Reshaping a nanobody against a Labrys glutathione S-transferase

The starting design is a nanobody modeled with all three CDR loops against a glutathione S-transferase family protein from Labrys. Every structure and outcome here is a computed estimate, and none has been tested in an experiment.

The target sequence: MVYTLWGEPDSGSFMVEAALAEAGQDVHLIDIDLTKDEQHNAQYLAINPLGKIPALRFNDGTTIVQSAAILLALSEEHPEARLMPAHDAPDRRHALRWLIHVAAEIYPLIELYDYPLRFAPPETHETAMRSRVRQRIRERWQLVEQAASAEGSFLLSGFSAIDLAIAAISNWAIGNEWRAKECPKLTRITETVAQRPVIAPIWRRHFGEQEN

The starting nanobody: DVQLVESGGGLVQAGGSLRLSCAASGFTFGRYEMYWGRQAPGKGREWVSGIDHNGRTTAYASSVKGRFTISRDNAKNTLYLQMNNLKPEDTALYYCVKGGPLSGRGGDEEDDEDYWGQGTQVTVSS

A model of the two together, with the target as the first chain:
Amino acid sequence: MVYTLWGEPDSGSFMVEAALAEAGQDVHLIDIDLTKDEQHNAQYLAINPLGKIPALRFNDGTTIVQSAAILLALSEEHPEARLMPAHDAPDRRHALRWLIHVAAEIYPLIELYDYPLRFAPPETHETAMRSRVRQRIRERWQLVEQAASAEGSFLLSGFSAIDLAIAAISNWAIGNEWRAKECPKLTRITETVAQRPVIAPIWRRHFGEQEN
Amino acid sequence: DVQLVESGGGLVQAGGSLRLSCAASGFTFGRYEMYWGRQAPGKGREWVSGIDHNGRTTAYASSVKGRFTISRDNAKNTLYLQMNNLKPEDTALYYCVKGGPLSGRGGDEEDDEDYWGQGTQVTVSS
């Protein structure tokens, strides 16, 4: 069997697709059209009751949701892709901490920034709410920036799934000018990910003309 | 370029109904929250109603709740406002509003602002 990825271009499913490409794995892509609310049809809700993408079916038929969980699972199946340090590597705990920081402390705030109506009536979201959420996202990215290596990857040991998460998520909500000024290491990491040979065509399909 | 073209306004007697439409172009309509706002003569702009990108979440100002219904057709890039039981205090210029940028290219403080159309006039006579 081949991996099956439920996702959409221009979304967080980029991380999983890029990770599979780095692992040299074929994938069957099933597009979930968010503009048609396909993420809430009965077929997809049976896969992910939250109605969110991505979801990945593995070669053994098991299906996992949550992008960080999927990335960790792929790192275990394909250790030579070096999506994460080996389980006994000295930087393994550091890598886990920061992948989860991005997935649990930052990524949930992106929904609040993008879709404030889900959380508050319209009178409140056009005021300080977006600005407050952006500030919290920025603060959490500054911690990632401080922890990142200066070498074009988050880990000093080189490329990892953390770089994929940075590249996808740090383009959202915080402003490109702010990121370039206040997070130059994250900016470099993002550029490096986008230019990796197996990722470059995936980057273009997801984000199109990232002209900078 | 983002364009929002409102239509369906007009003169109506109190208790009557109107349906406003907004044709949207220049962005991926189905990825954005959309809103109706209004401005009465001599007053500031106020929010009337909002709808999330897939239509599942709607919200209304207390002054219109139960009388107005927001909807969208993502296949036609069109936002609607069904206005029933209109009152003279509903007289205003009604605006279609695109929610601020999704996280992609937005995020600077100046980028938080919503985009407002040119509006369509609704006048409710007593």

Residues are numbered sequentially along each chain, without an antibody scheme. CDR1 and CDR2 cover the target's Y115, P116 and L117 and reach over to its T35, D37 and H40. Framework residue W47 leans on target P122 and E126, while the long, acidic CDR3 meets target D114, W172, R134 and R138. All substitutions are in the nanobody, and each round is compared with the working design, the best so far.

What does R31N/Y35N/G100Y do? R31 forms a salt bridge with target E8 and rests on target T35, Y35 lies against target L117, and G100 grazes target R130. The variant ranks worse. It has no reliable modeled pose, so the effects of losing a charge, losing a ring and crowding a glycine site cannot be separated.

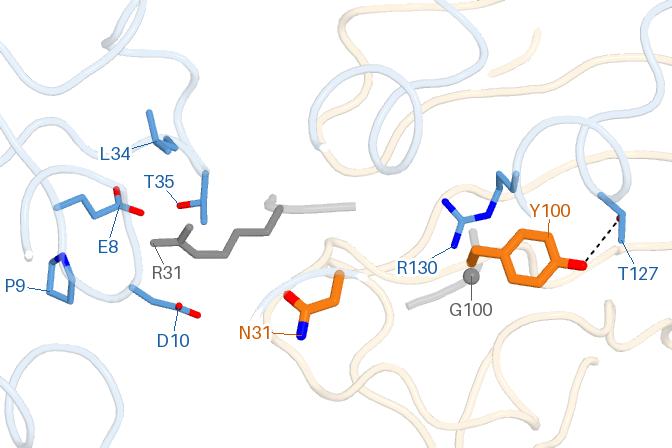
G100Y and R31N near target E8, T35 and R130, with old side chains gray, new ones orange and target residues blue. The close-ups each come from a single predicted structure, whose polar contacts are dashed; a bond that most other predictions lack is treated as absent in the text.

How does G100T fare alone? The glycine sits in CDR3, just brushing target R130. Predicted binding is weaker, and the pose is again uncertain. Threonine branches close to the backbone and may restrict a loop shape that glycine allows.

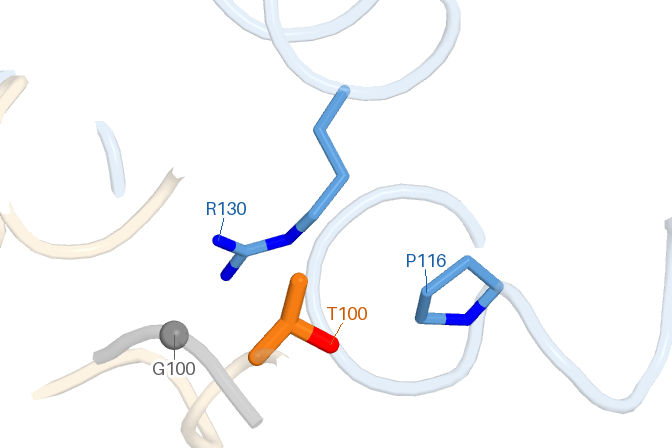
G100T beside target P116 and R130.

What about G50W/D52K in CDR2? G50 lies at the edge of target L117 and P122, and D52 only skims target L117 and R118. This pair is expected to hurt badly. No dependable pose emerges, though a bulky ring in place of glycine, or a positive charge near an arginine, could be responsible.

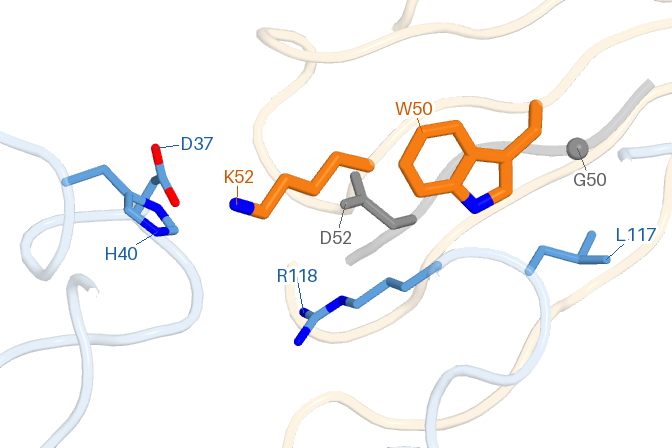
D52K and G50W with target D37, H40, L117 and R118.

How does the complex respond to Y35H/D52S/N54H? Besides Y35 and D52 near target L117, this changes N54, which hydrogen-bonds to target D37. The result is a large predicted loss. The model cannot place the nanobody with confidence, leaving the cause open.

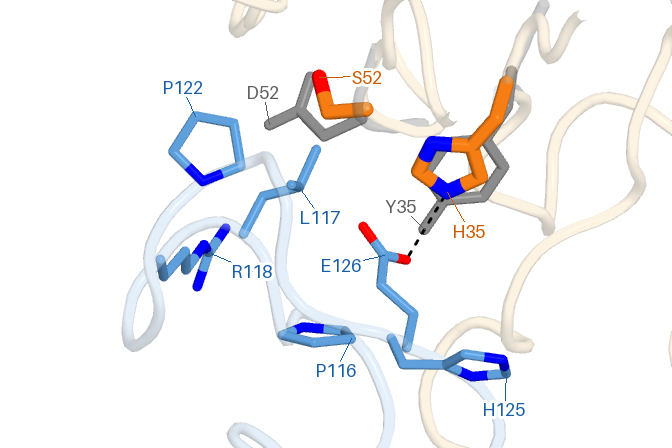
Y35H and D52S near target L117, R118 and E126.

What happens with E33L? This CDR1 glutamate lies against target Y115, P116 and L117. The substitution is predicted to stabilize the complex and enters the working design. Leucine touches target P116, L117 and E126, and probably suits this largely nonpolar patch better than a carboxylate that must shed water. The gain comes even though R31 loses its salt bridge to target E8.

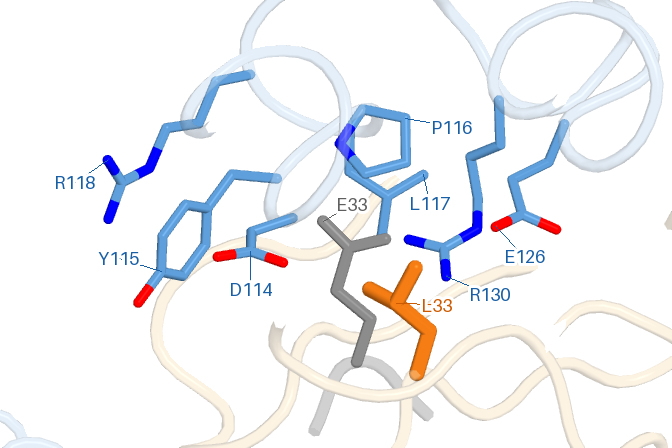
E33L among target Y115, P116, L117 and E126.

Where does G100W/G106T lead? G100 sits lightly against target E126 and R130, and G106 makes a backbone-to-backbone hydrogen bond with target N171. The pair ranks worse. Tryptophan reaches target P116, E126, T127 and R130, but T106 finds no lasting partner, and G107 loses its backbone bonds to target R134 and G175. The added surface apparently fails to repay the disturbance to CDR3.

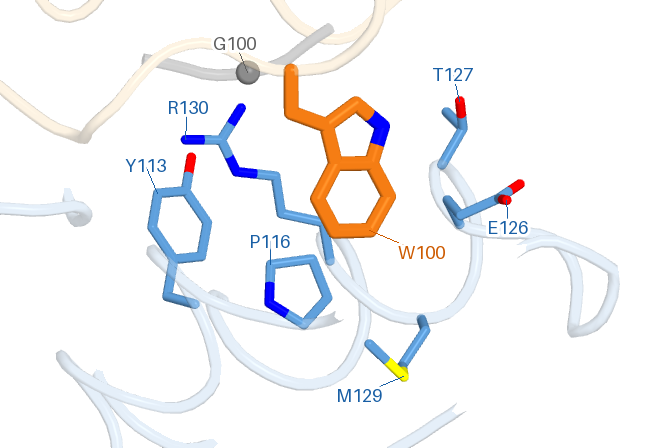
G100W with target P116, E126, T127 and R130.

And D52M/G106Q? D52 has only marginal contact with target Y115 and L117, while G106 holds its backbone bond to target N171. Predicted binding is much weaker, with no trustworthy pose. D52 has now been replaced in three heavy losses, so it may support the shape of CDR2, but it never changes alone.

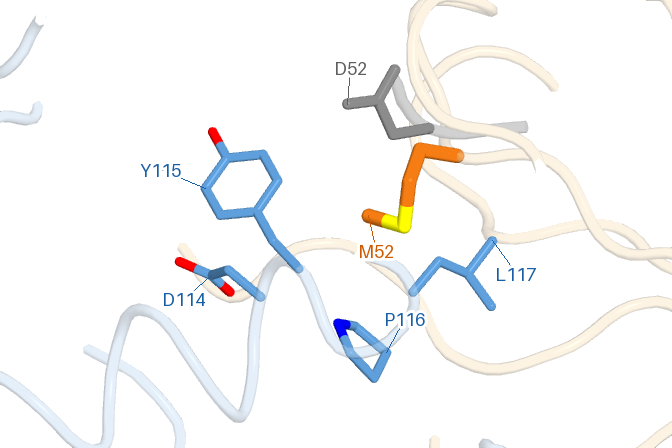
D52M near target Y115, P116 and L117.

What does L33S make of the CDR1 patch? The leucine is nestled against target P116, L117 and E126. Serine is expected to hurt. It hydrogen-bonds to target E126 but gives up the packing, which suggests that nonpolar coverage is worth more here than that polar bond.

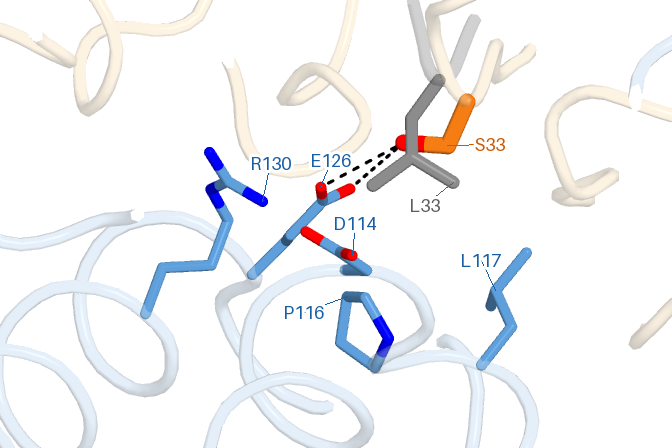
L33S beside target P116, L117 and E126.

How about going larger, with L33W? It replaces the same leucine on target P116 and L117. The design ranks far worse and has no convincing pose. Taken with glutamate and serine, this points to a site that favors a hydrophobic side chain of moderate size.

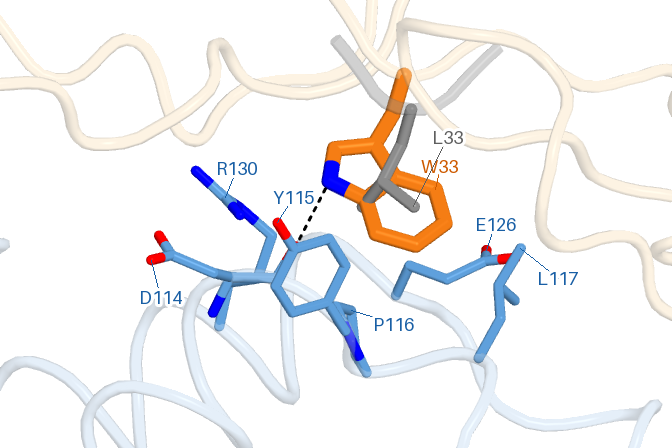
L33W with target P116, L117, E126 and R130.

What comes of L102E/S103L in CDR3? L102 rests on target D114 and Y115, while S103 bonds to target D114 through both backbone and side chain and touches target W172. Together they are predicted to destabilize the complex. E102 keeps the same neighbors, putting an acid beside an acid, and L103 moves to target L34, T35 and Y115. G104 picks up a backbone bond to target D114, but the charge repulsion or the lost serine bonds may outweigh it.

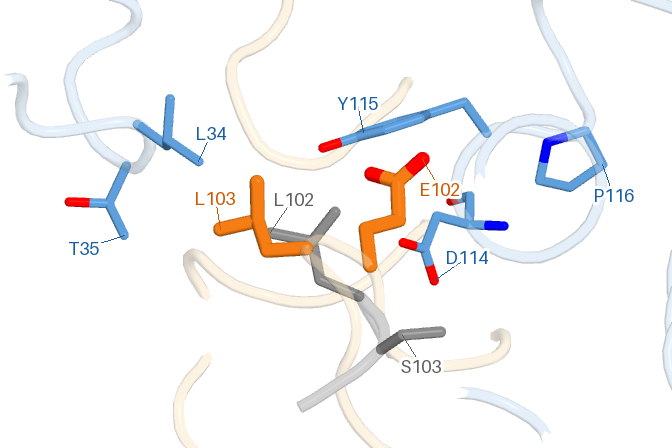
S103L and L102E near target L34, T35, D114 and Y115, with the old binder overlaid on the new pose.

Does the charge reversal D108K matter? The aspartate sits near target E177, another negative charge. Predicted binding is about the same, and the working design keeps D108. Lysine finds no stable partner, and G107 loses its backbone bonds to target R134 and G175, perhaps canceling any relief from repulsion.

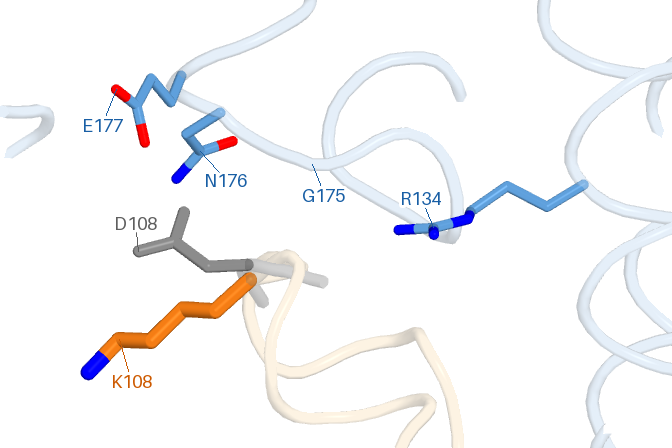
D108K near target R134, G175 and E177.

What follows from H53Y/R105G/G107N? H53 leans on target Y115, R105 lies against target F207 and bonds to its backbone, and G107 has those backbone bonds to target R134 and G175. The combination is a predicted gain and becomes the working design. Y53 touches target D114 and Y115 and hydrogen-bonds to the D114 backbone. G105 bonds through its backbone to target D10, while N107 has no persistent contact. Tyrosine's longer reach and a repositioned CDR3 are both plausible reasons, and neither is isolated.

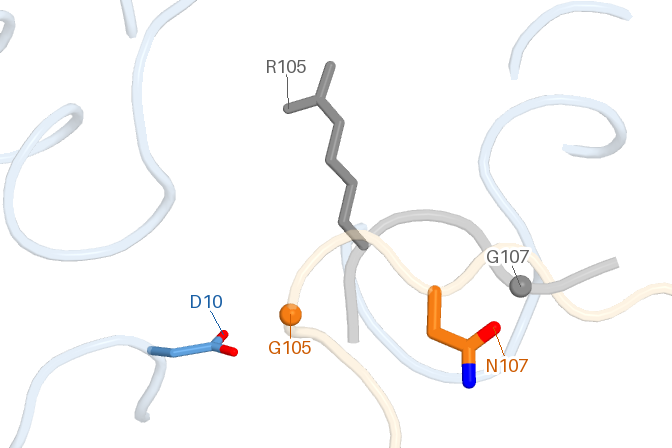
R105G and G107N with target D10, the old binder overlaid on the new pose.

What is the effect of Y35V? The tyrosine now lies against target L117 and E126. The ranking is essentially unchanged, so Y35 stays. Valine hardly reaches target E126, while W47 gains contact with target E123 and Y53 shifts its hydrogen bond to target Y115. The neighbors seem able to adjust to the missing ring.

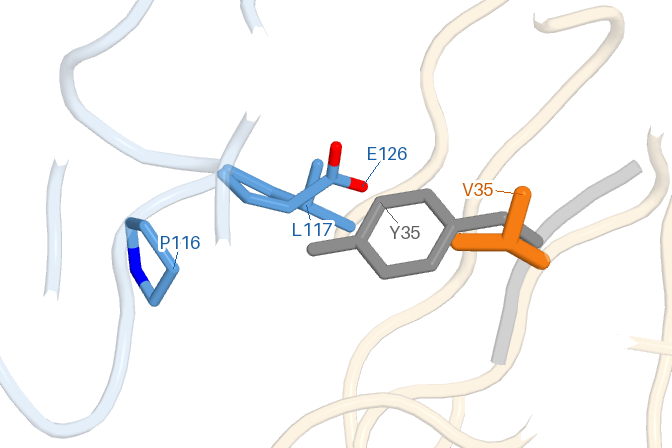
Y35V beside target P116, L117 and E126.

How does Y35W/Y53L/E113N compare? Y35 touches target L117 and E126, Y53 holds the backbone of target D114, and E113 just grazes target T127. This set is expected to hurt. W35 sits on target H125 and E126, L53 keeps only target Y115, and N113 makes no consistent contact. N54 also loses its hold on target L34 and T35, so a loosened CDR2 may be the cost.

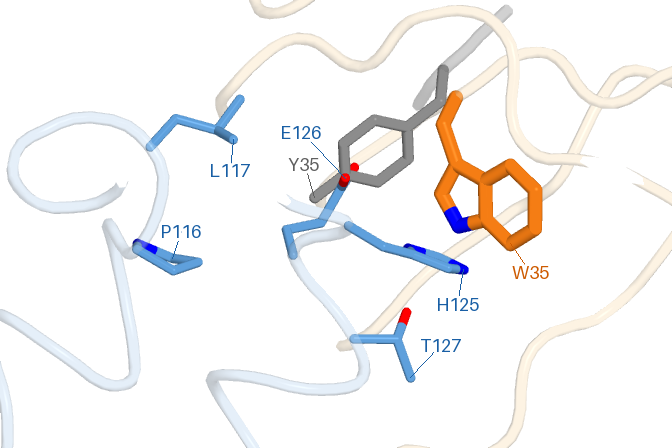
Y35W near target L117, H125 and E126.

What does L102K/G104V bring? L102 sits on target D114 and Y115, and G104 only brushes target D10, N171 and W172. Predicted binding is stronger, and both substitutions join the working design. K102 hydrogen-bonds to target Y115, while V104 presses against target W172 and bonds through its backbone to target D114. Valine offers the tryptophan a nonpolar surface, and lysine may suit the nearby acid, though their shares are unknown.

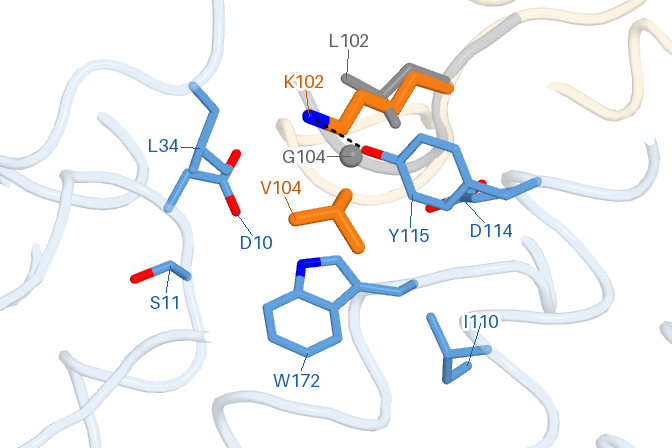
G104V and L102K with target D114, Y115 and W172.

Can S103N stand in for the serine? S103 fits against target Y113, W172 and A173, with backbone and side-chain bonds to target D114. The variant ranks worse. Asparagine keeps the backbone bond and the W172 contact but loses the rest. As with leucine earlier, a larger side chain seems unable to reproduce the small hydroxyl's fit.

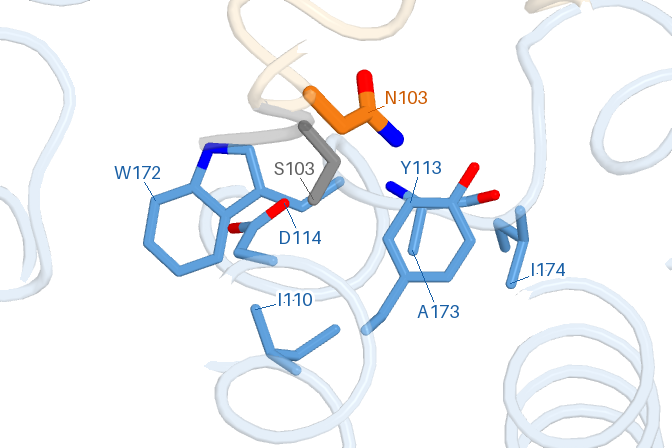
S103N among target Y113, D114, W172 and A173.

What about N54S/K102L/V104G? N54 hydrogen-bonds to target D37 and the backbone of target L34, K102 bonds to target Y115, and V104 engages target D114 and W172. The outcome is a predicted loss. Serine scarcely reaches target L34, T35 and D37, and the restored leucine and glycine return to their earlier contacts. Since this also undoes a favorable pair, the loss cannot be assigned to N54S alone.

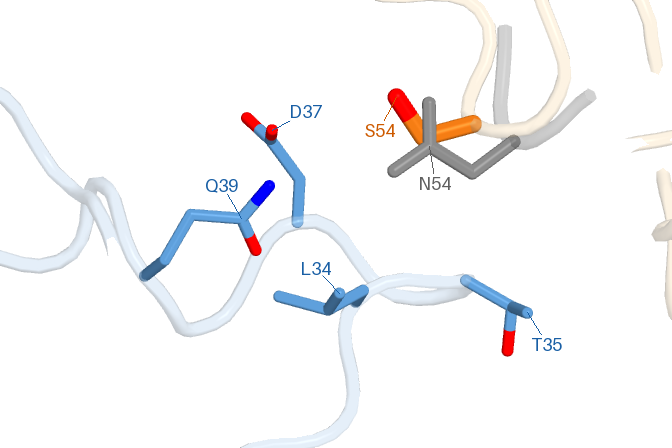
N54S beside target L34, T35 and D37.

The best design overall carries E33L/H53Y/L102K/G104V/R105G/G107N. It ranks far better than the start, and its interface is modeled with confidence.

Its sequence: DVQLVESGGGLVQAGGSLRLSCAASGFTFGRYLMYWGRQAPGKGREWVSGIDYNGRTTAYASSVKGRFTISRDNAKNTLYLQMNNLKPEDTALYYCVKGGPKSVGGNDEEDDEDYWGQGTQVTVSS

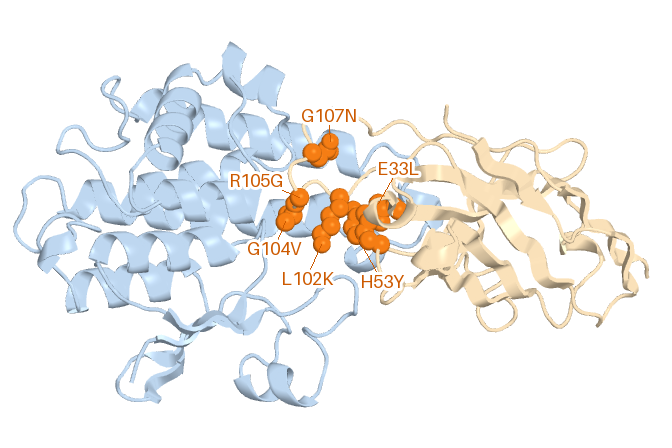
The final complex, with the target pale blue, the binder pale orange and side chains that differ from the start as orange spheres.

The predictions favor a binder built around the target's stretch from Y113 to L117. The clearest preferences, each tested alone, are a medium hydrophobic side chain at binder position 33, over target P116, and a small hydroxyl at 103, bonding to target D114. Tyrosine at 53, lysine at 102, valine at 104 and glycine at 105 are supported only in combinations. They supply hydrogen bonds to target D114, Y115 and D10, and nonpolar cover for target W172.

Around this center, the favored model keeps the binder's polar N54 and basic R56 at target D37, its aromatic W47 on target P122, E123 and E126, and its acidic E110 and D112 paired with target R138, R130 and R134. Binder position 35 tolerates valine, and 108 tolerates lysine. The predictions argue against charged, small polar or very bulky residues at 33, larger ones at 103, and replacing G100. Changes to the binder's G50, D52 and G106 also deserve caution, although they appear only within unfavorable combinations.